Interviewer: A helical tryptophan beside a short strand marks our site on the bacterial ribonuclease VapC.

The target sequence is: MAERRMAYLLDTHIWIWWMIGADPLRSSPARERIARAIDEESARVSVISVWEVGMLEAHKRISLTVDVETWTRQALSSPGLSLAPLTPDIALASSRLPGEIHGDPADRMLIATARSLGATLVTRDRRILEYSQAGHVTTLAV

The starting minibinder is: SRRQLLFLLYQFYLKLQIRFRPDDPFNPDGDGPRDERRDFRNFEREAREFLDRLPRRERREGERIYREFIRIYRQDPRGLDAFLQRYAR

The predicted pose of the binder on its target:
């Protein structure tokens, strides 16, 4: 079985940008590492990112020409991308993260997921990147 | 490769379906309204650059796939889902 220690967890921002070919991600030094993770089938997206897309749409931060379930299913259907599990253990760990982190629940869930998987969390969120400096989660800045 | 071309086509198809609030941090284009013609021109440029870098053996097939995608897009974009699924495996 392939080892999952090299896994990459895309945060919601990066997942959306990757799936629509957004220019800022295309020009990032991280792009090649994300592409490699896709090729190696080690790129993951959390169920919490699906929830975040739903919330973005509900709050009119995005609008979709198809229903959100359809867009989400399409955006998850890349051959090298798979869902990361969201288990009771991960959910509880998100409330007990070490160190100082202010964050909405989604950030905490993503960090807890990355820690559980031993995955590198791919993000551009300054608060997550600052949190990672203490060593509680490994990140790849975009 | 054929897989990489298909992903580029798929990315454009997904982009057609989503709009961002102009000033939102998730908006990759900044604060401007979405311009589908500009998105299409950018897509065409990128696809052409990709096709031009393909080895000669793969280029003829890539050109054929790209032309059919463009034909369907211009005629009725609703056909793009079935087209892309035909190659997804």
């Amino acid at each position: 079985m392939a080892e999952r220690r090299m896994a990459y967890l895309l945060d919601t921002h990066i997942w959306i940008w990757w799936m629509i070919g957004a220019d800022p991600l295309r020009s990032s030094p991280a792009r090649e590492r994300i592409a490699r993770a896709i090729d190696e089938e080690s790129a993951r997206v959390s169920v919490i990112s699906v929830w975040e897309v739903g919330m973005l749409e509900a709050h009119k931060r995005i609008s979709l020409t198809v229903d959100v379930e359809t867009w989400t299913r399409q955006a998850l259907s890349s051959p090298g991308l798979s869902l990361a599990p969201l288990t009771p253990d991960i959910a509880l760990a998100s409330s007990r993260l070490p160190g100082e982190i202010h964050g909405d629940p989604a950030d905490r869930m993503l960090i807890a997921t990355a820690r559980s998987l031993g995955a590198t969390l791919v993000t551009r969120d300054r608060r997550i990147l600052e949190y990672s400096q203490a060593g509680h989660v490994t990140t790849l800045a975009v | 490769s054929r897989r990489q071309l298909l992903f580029l086509l798929y990315q454009f198809y997904l982009k057609l379906q989503i709009r961002f609030r102009p000033d939102d941090p998730f908006n990759p284009d900044g604060d401007g309204p979405r311009d589908e013609r500009r998105d299409f021109r950018n897509f065409e440029r990128e696809a052409r650059e990709f096709l031009d870098r393909l080895p000669r053996r793969e280029r003829r097939e890539g050109e054929r796939i790209y032309r059919e995608f463009i034909r369907i897009y211009r005629q009725d974009p609703r056909g793009l889902d079935a087209f892309l699924q035909r190659y997804a495996r």

How do they meet?

Designer: The binder's first helix lies against that tryptophan, target W71, its strand pairs with the target's strand, and the following loop reaches target H13 and W17. All structures and binding effects here are computed, with none tested experimentally.

Interviewer: The starting binder is our reference. Does F7L/F20Y/D24Q/P28T favour or disfavour binding?

Designer: It strongly disfavours predicted binding. Binder Q24 lacks the charge for the salt bridge to target R61. L7 loses target M19, Y20 loses target I16 and I20, and T28 loses target A22 and P24. No single mutation can take the blame.

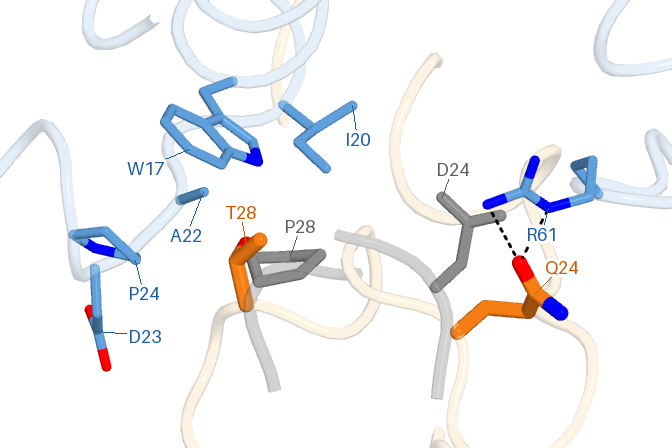
P28T and D24Q near target W17, P24 and R61, with old side chains gray, new ones orange and target residues blue. These views use one predicted model apiece and draw its polar contacts as dashes; the text counts only contacts that most of the models share.

Interviewer: Which way does binding move with L16T/I18L/R19E/F20Q?

Designer: Sharply downward, in the prediction. On the binder's strand, L18 loses target W71, and polar Q20 gives up target I16, I20 and I62. E19 keeps its backbone bond to target S63, which suggests that this pairing needs hydrophobic packing alongside it.

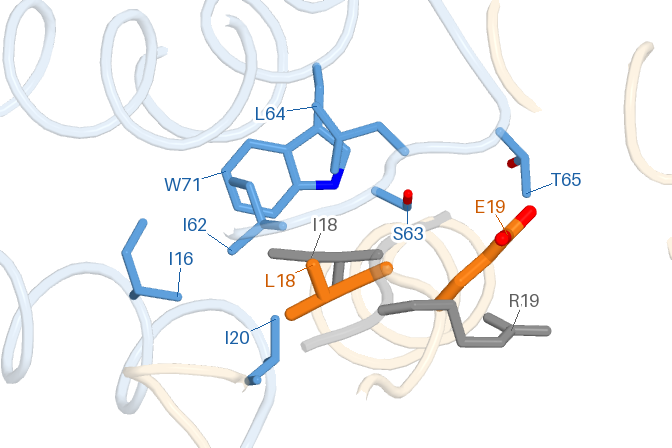
I18L and R19E near target I62, S63, L64 and W71.

Interviewer: Your verdict on F20Y/G32R: tighter, looser or the same?

Designer: Tighter, as modelled, so this becomes the reference. Tyrosine keeps an aromatic ring against target I16 and I62, reaches target W17, and adds a hydroxyl that hydrogen-bonds to target H13. That is a plausible cause, since binder R32 has no steady partner here, but the mutations aren't separated.

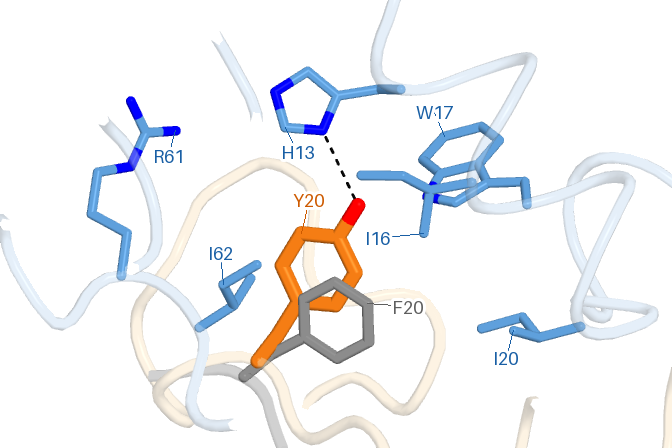
F20Y among target H13, I16, W17 and I62.

Interviewer: Is binding preserved, improved or reduced following R3E/Q11R?

Designer: Predicted binding is reduced. In the first helix, reversing the charge at position 3 removes a salt bridge to target E41. That may outweigh the packing binder R11 adds against target I20 and G21.

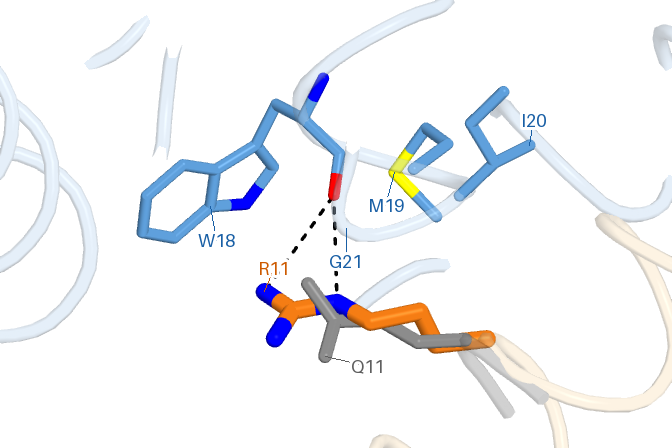
Q11R beside target W18, M19, I20 and G21.

Interviewer: Would Y13T/L14F/I18S/F26L bind more weakly than the reference, or more strongly?

Designer: Much more weakly, the prediction says. Small, polar S18 only grazes the hydrophobic patch that isoleucine covers at target I20, I62, L64 and W71. In the binder's loop, L26 loses target W17, while F14 keeps leucine's packing partners.

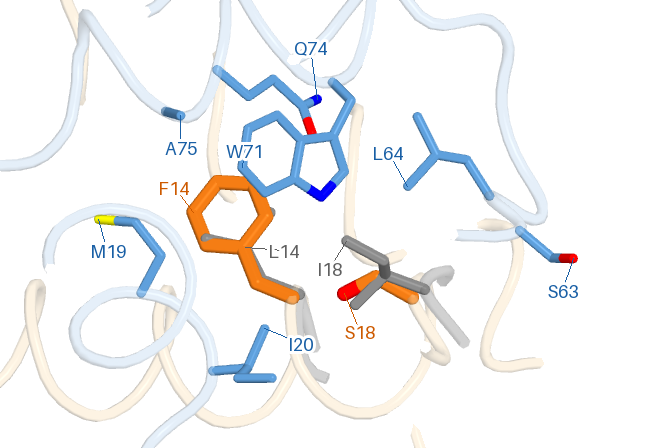
L14F and I18S near target M19, I20, L64 and W71.

Interviewer: Does Y10R/Q11R/K15R favour or disfavour binding?

Designer: It favours modelled binding and becomes the reference. Where binder Y10 merely brushes the surface, R10 hydrogen-bonds to target Q74 and lies against target S77. R15 adds a bond to the backbone of target I20, while R11 trades its bond to target W18 for packing. Arginine's reach and hydrogen-bond donors seem to suit this edge.

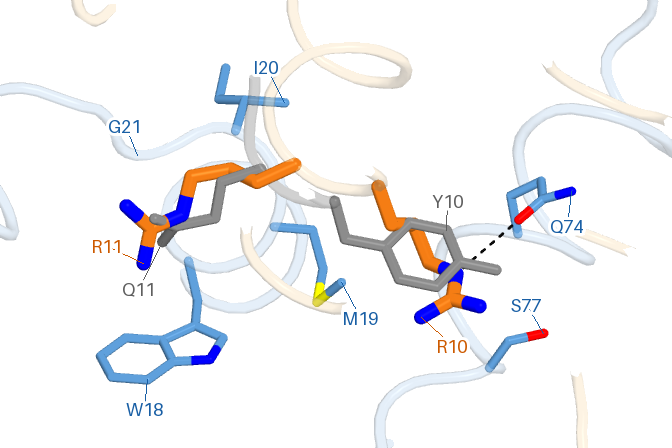
Q11R and Y10R near target W18, I20, Q74 and S77.

Interviewer: In which direction does R10Y/F26N take binding?

Designer: Downward, by prediction. Restoring binder Y10 removes that position's bond to target Q74. In the loop, N26 gains hydrogen bonds to target H13 and R124 but stops packing against target W17, and the gains apparently don't cover the losses.

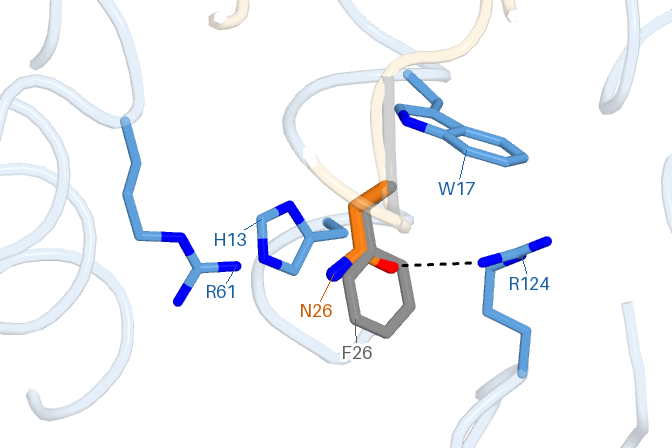
F26N near target H13, W17 and R124.

Interviewer: Tighter, looser or the same with R10N/L14F?

Designer: Looser, as computed. Binder N10 seems too short to reach target Q74 and S77. F14 keeps its packing partners but loses the bond from its backbone to target W71, so either mutation could contribute.

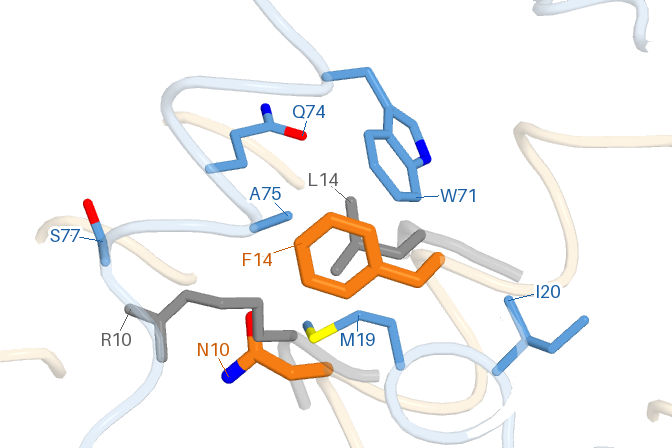
L14F and R10N near target M19, W71, Q74 and S77.

Interviewer: Does L8I/Q17N/N42R/Q85T preserve, improve or reduce binding?

Designer: It improves predicted binding, and all four mutations join the reference. R42, on the binder's second helix, gains a salt bridge to target D23, despite the like charge of target R26 nearby. T85, on the fourth helix, hydrogen-bonds to target Q74. N17 keeps its bonds to target T65 but loses target W71, and I8 stays off the interface. The added polar contacts may explain the gain.

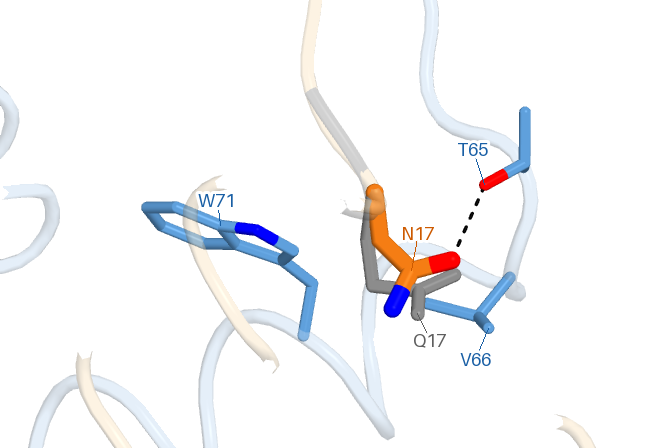
Q17N beside target T65, V66 and W71.

Interviewer: Would R3A/R32L be weaker or stronger?

Designer: Probably neither, as predicted binding is roughly equal, and the reference stays. Binder position 3 only skims target P79 either way. L32 drops the salt bridge that R32 now makes with target D23, so that bridge looks dispensable.

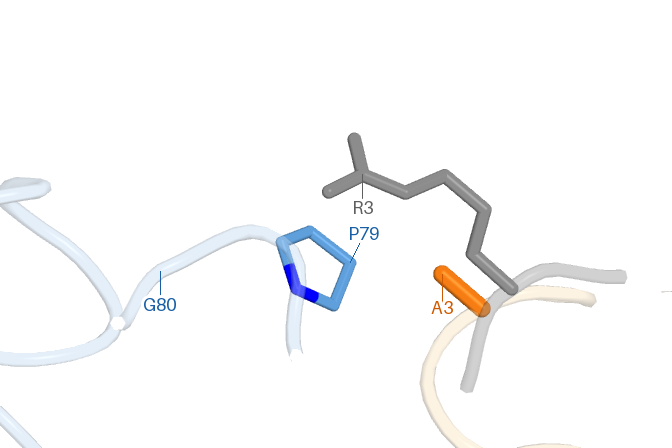
R3A near target P79 and G80.

Interviewer: Is L14K/D24E/P28E/D81H favourable or unfavourable?

Designer: Highly unfavourable for predicted binding. Binder K14 puts a charge against hydrophobic target M19 and W71, and E28 brings an acid close to target D23. H81 loses aspartate's salt bridge to target R73 and its bonds to target Q74. Any of these could hurt, whereas E24 retains the bridge to target R61.

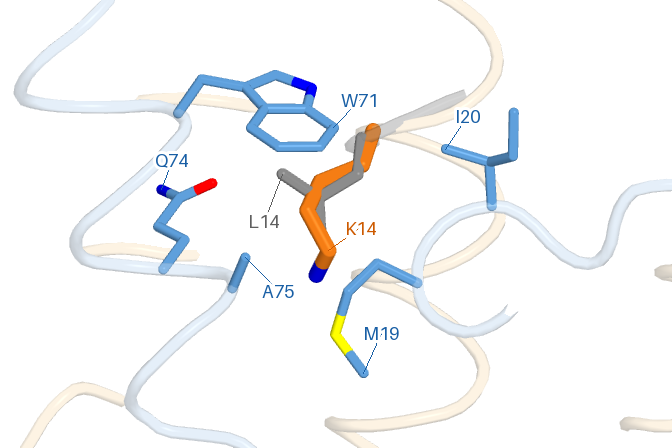
L14K among target M19, W71, Q74 and A75.

Interviewer: Does R21K/R32Q shift binding either way?

Designer: No shift is predicted, and the reference holds. Binder position 21 pairs with target R61 through the backbone, which lysine does equally well. Q32 gives up the bridge to target D23, again without evident cost.

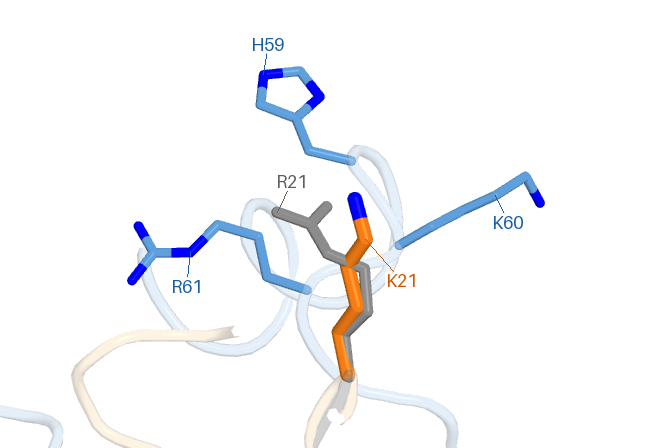
R21K beside target H59, K60 and R61.

Interviewer: What's the verdict on R11L/L14Y/R21D?

Designer: Far looser, as modelled. Binder Y14 loses target W71 and A75, perhaps because its ring fits leucine's space poorly. L11 cannot donate arginine's hydrogen bond to the backbone of target W18. D21 keeps its pairing with target R61.

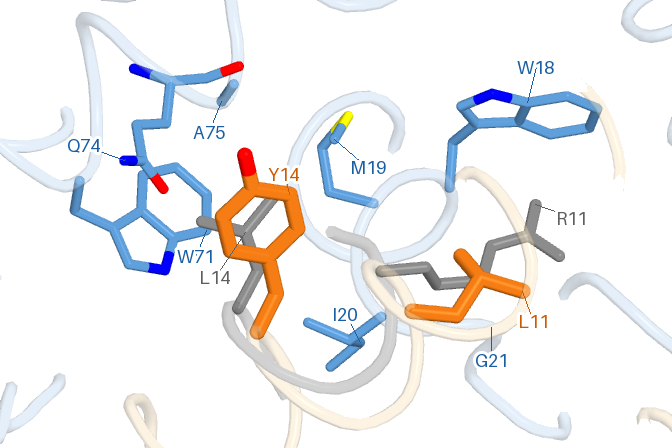
L14Y and R11L near target W18, M19, W71 and A75.

Interviewer: Is binding preserved, improved or reduced after R10K/F26M?

Designer: Preserved in the prediction, leaving the reference unchanged. Binder K10, also long and positive, still bonds to target Q74 and S77. Flexible M26 covers target H13, W17 and R124 much as phenylalanine does.

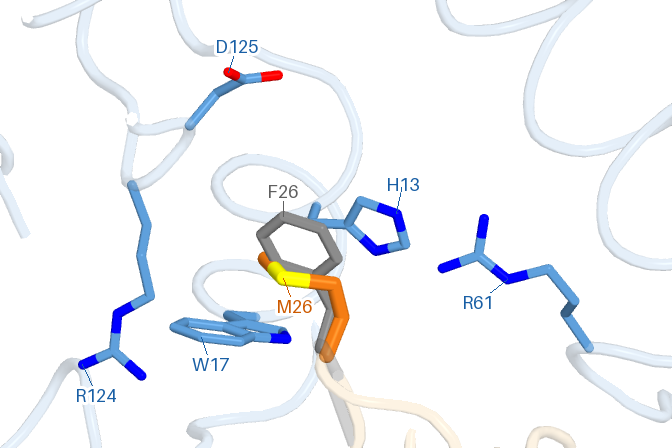
F26M near target H13, W17, R124 and D125.

Interviewer: Would N17Y/Y20Q/F26L be weaker or stronger?

Designer: Much weaker binding is expected. Binder Q20 keeps target I62 but loses target H13, I16 and W17. L26 also stops packing against target W17, so that area is probably poorly covered. Y17 retains backbone pairing with target T65 but loses the side-chain bond.

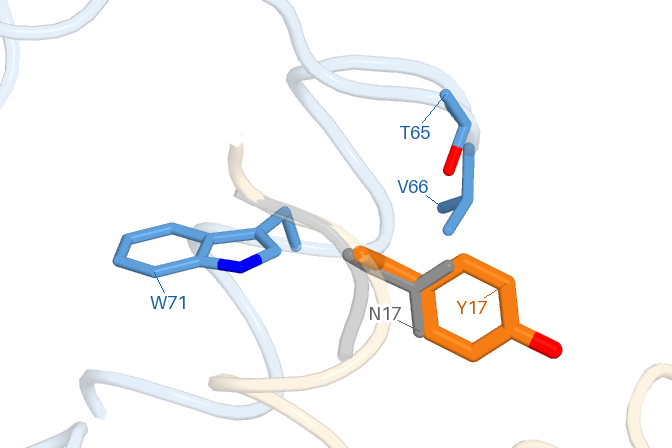
N17Y beside target T65, V66 and W71.

Interviewer: Does F7R/L14V/D24E/D81Q favour or disfavour binding?

Designer: It heavily disfavours computed binding. Binder R7 gives up phenylalanine's packing against target M19, S78 and P79, and neutral Q81 loses target R73 and Q74. V14 and E24 keep their partners, so the contacts point toward positions 7 and 81 without clearing the others.

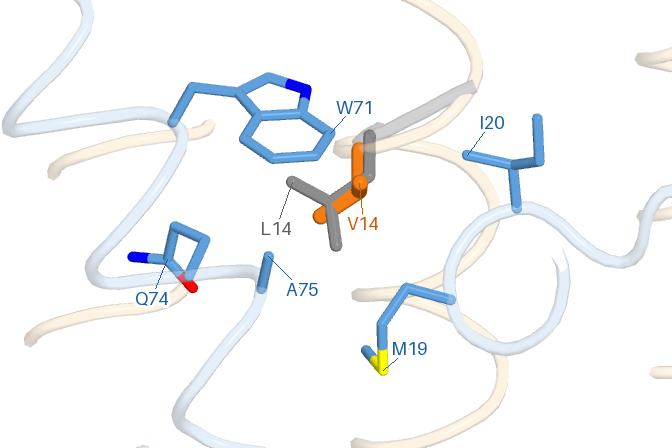
L14V among target M19, W71, Q74 and A75.

Interviewer: Which way does binding go with R3I/R11Q/F26K?

Designer: Neither way, by prediction, so the reference stands. Binder I3 rests against target P79, and Q11 keeps the bond to target W18. K26 packs less than phenylalanine, but its backbone still bonds to target W17, suggesting that the ring is optional.

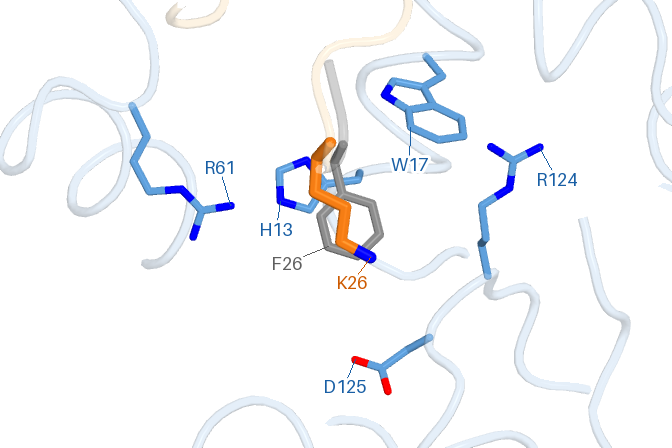
F26K near target H13, W17, R124 and D125.

Interviewer: Which design is best overall?

Designer: The one carrying L8I/Y10R/Q11R/K15R/Q17N/F20Y/G32R/N42R/Q85T. It is predicted to bind far better than the start, with a confidently modelled interface.

Its sequence is: SRRQLLFILRRFYLRLNIRYRPDDPFNPDGDRPRDERRDFRRFEREAREFLDRLPRRERREGERIYREFIRIYRQDPRGLDAFLTRYAR

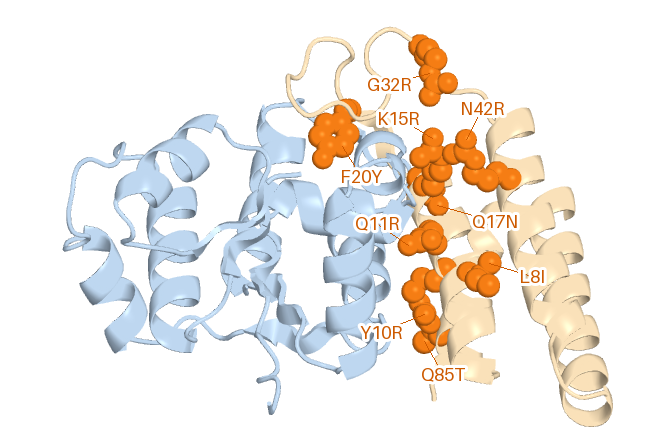
The final complex, with the target pale blue, the binder pale orange and side chains that differ from the start as orange spheres.

Interviewer: What does this target want from a binder?

Designer: The predictions favour a hydrophobic centre, with binder F7 and L14 against target M19, and binder L14 and I18 against target W71. The neighbouring binder backbone pairs with target R61, S63 and T65, and binder position 20 suits an aromatic ring that can bond to target H13.

Around that centre, they favour a long, positive side chain at binder position 10 and a hydrogen-bonding one at 85, both for target Q74. Acids at binder positions 24 and 81 meet target R61 and R73, and binder R42 meets target D23. Binder positions 3, 11, 21, 26 and 32 tolerate some variety.

Because the mutations come in groups, the warnings are inferences too. The predictions argue against charge or bulky rings at binder position 14, small or polar replacements for the hydrophobic groups at 7, 18 and 20, losing the acid at 81, and placing an acid beside target D23.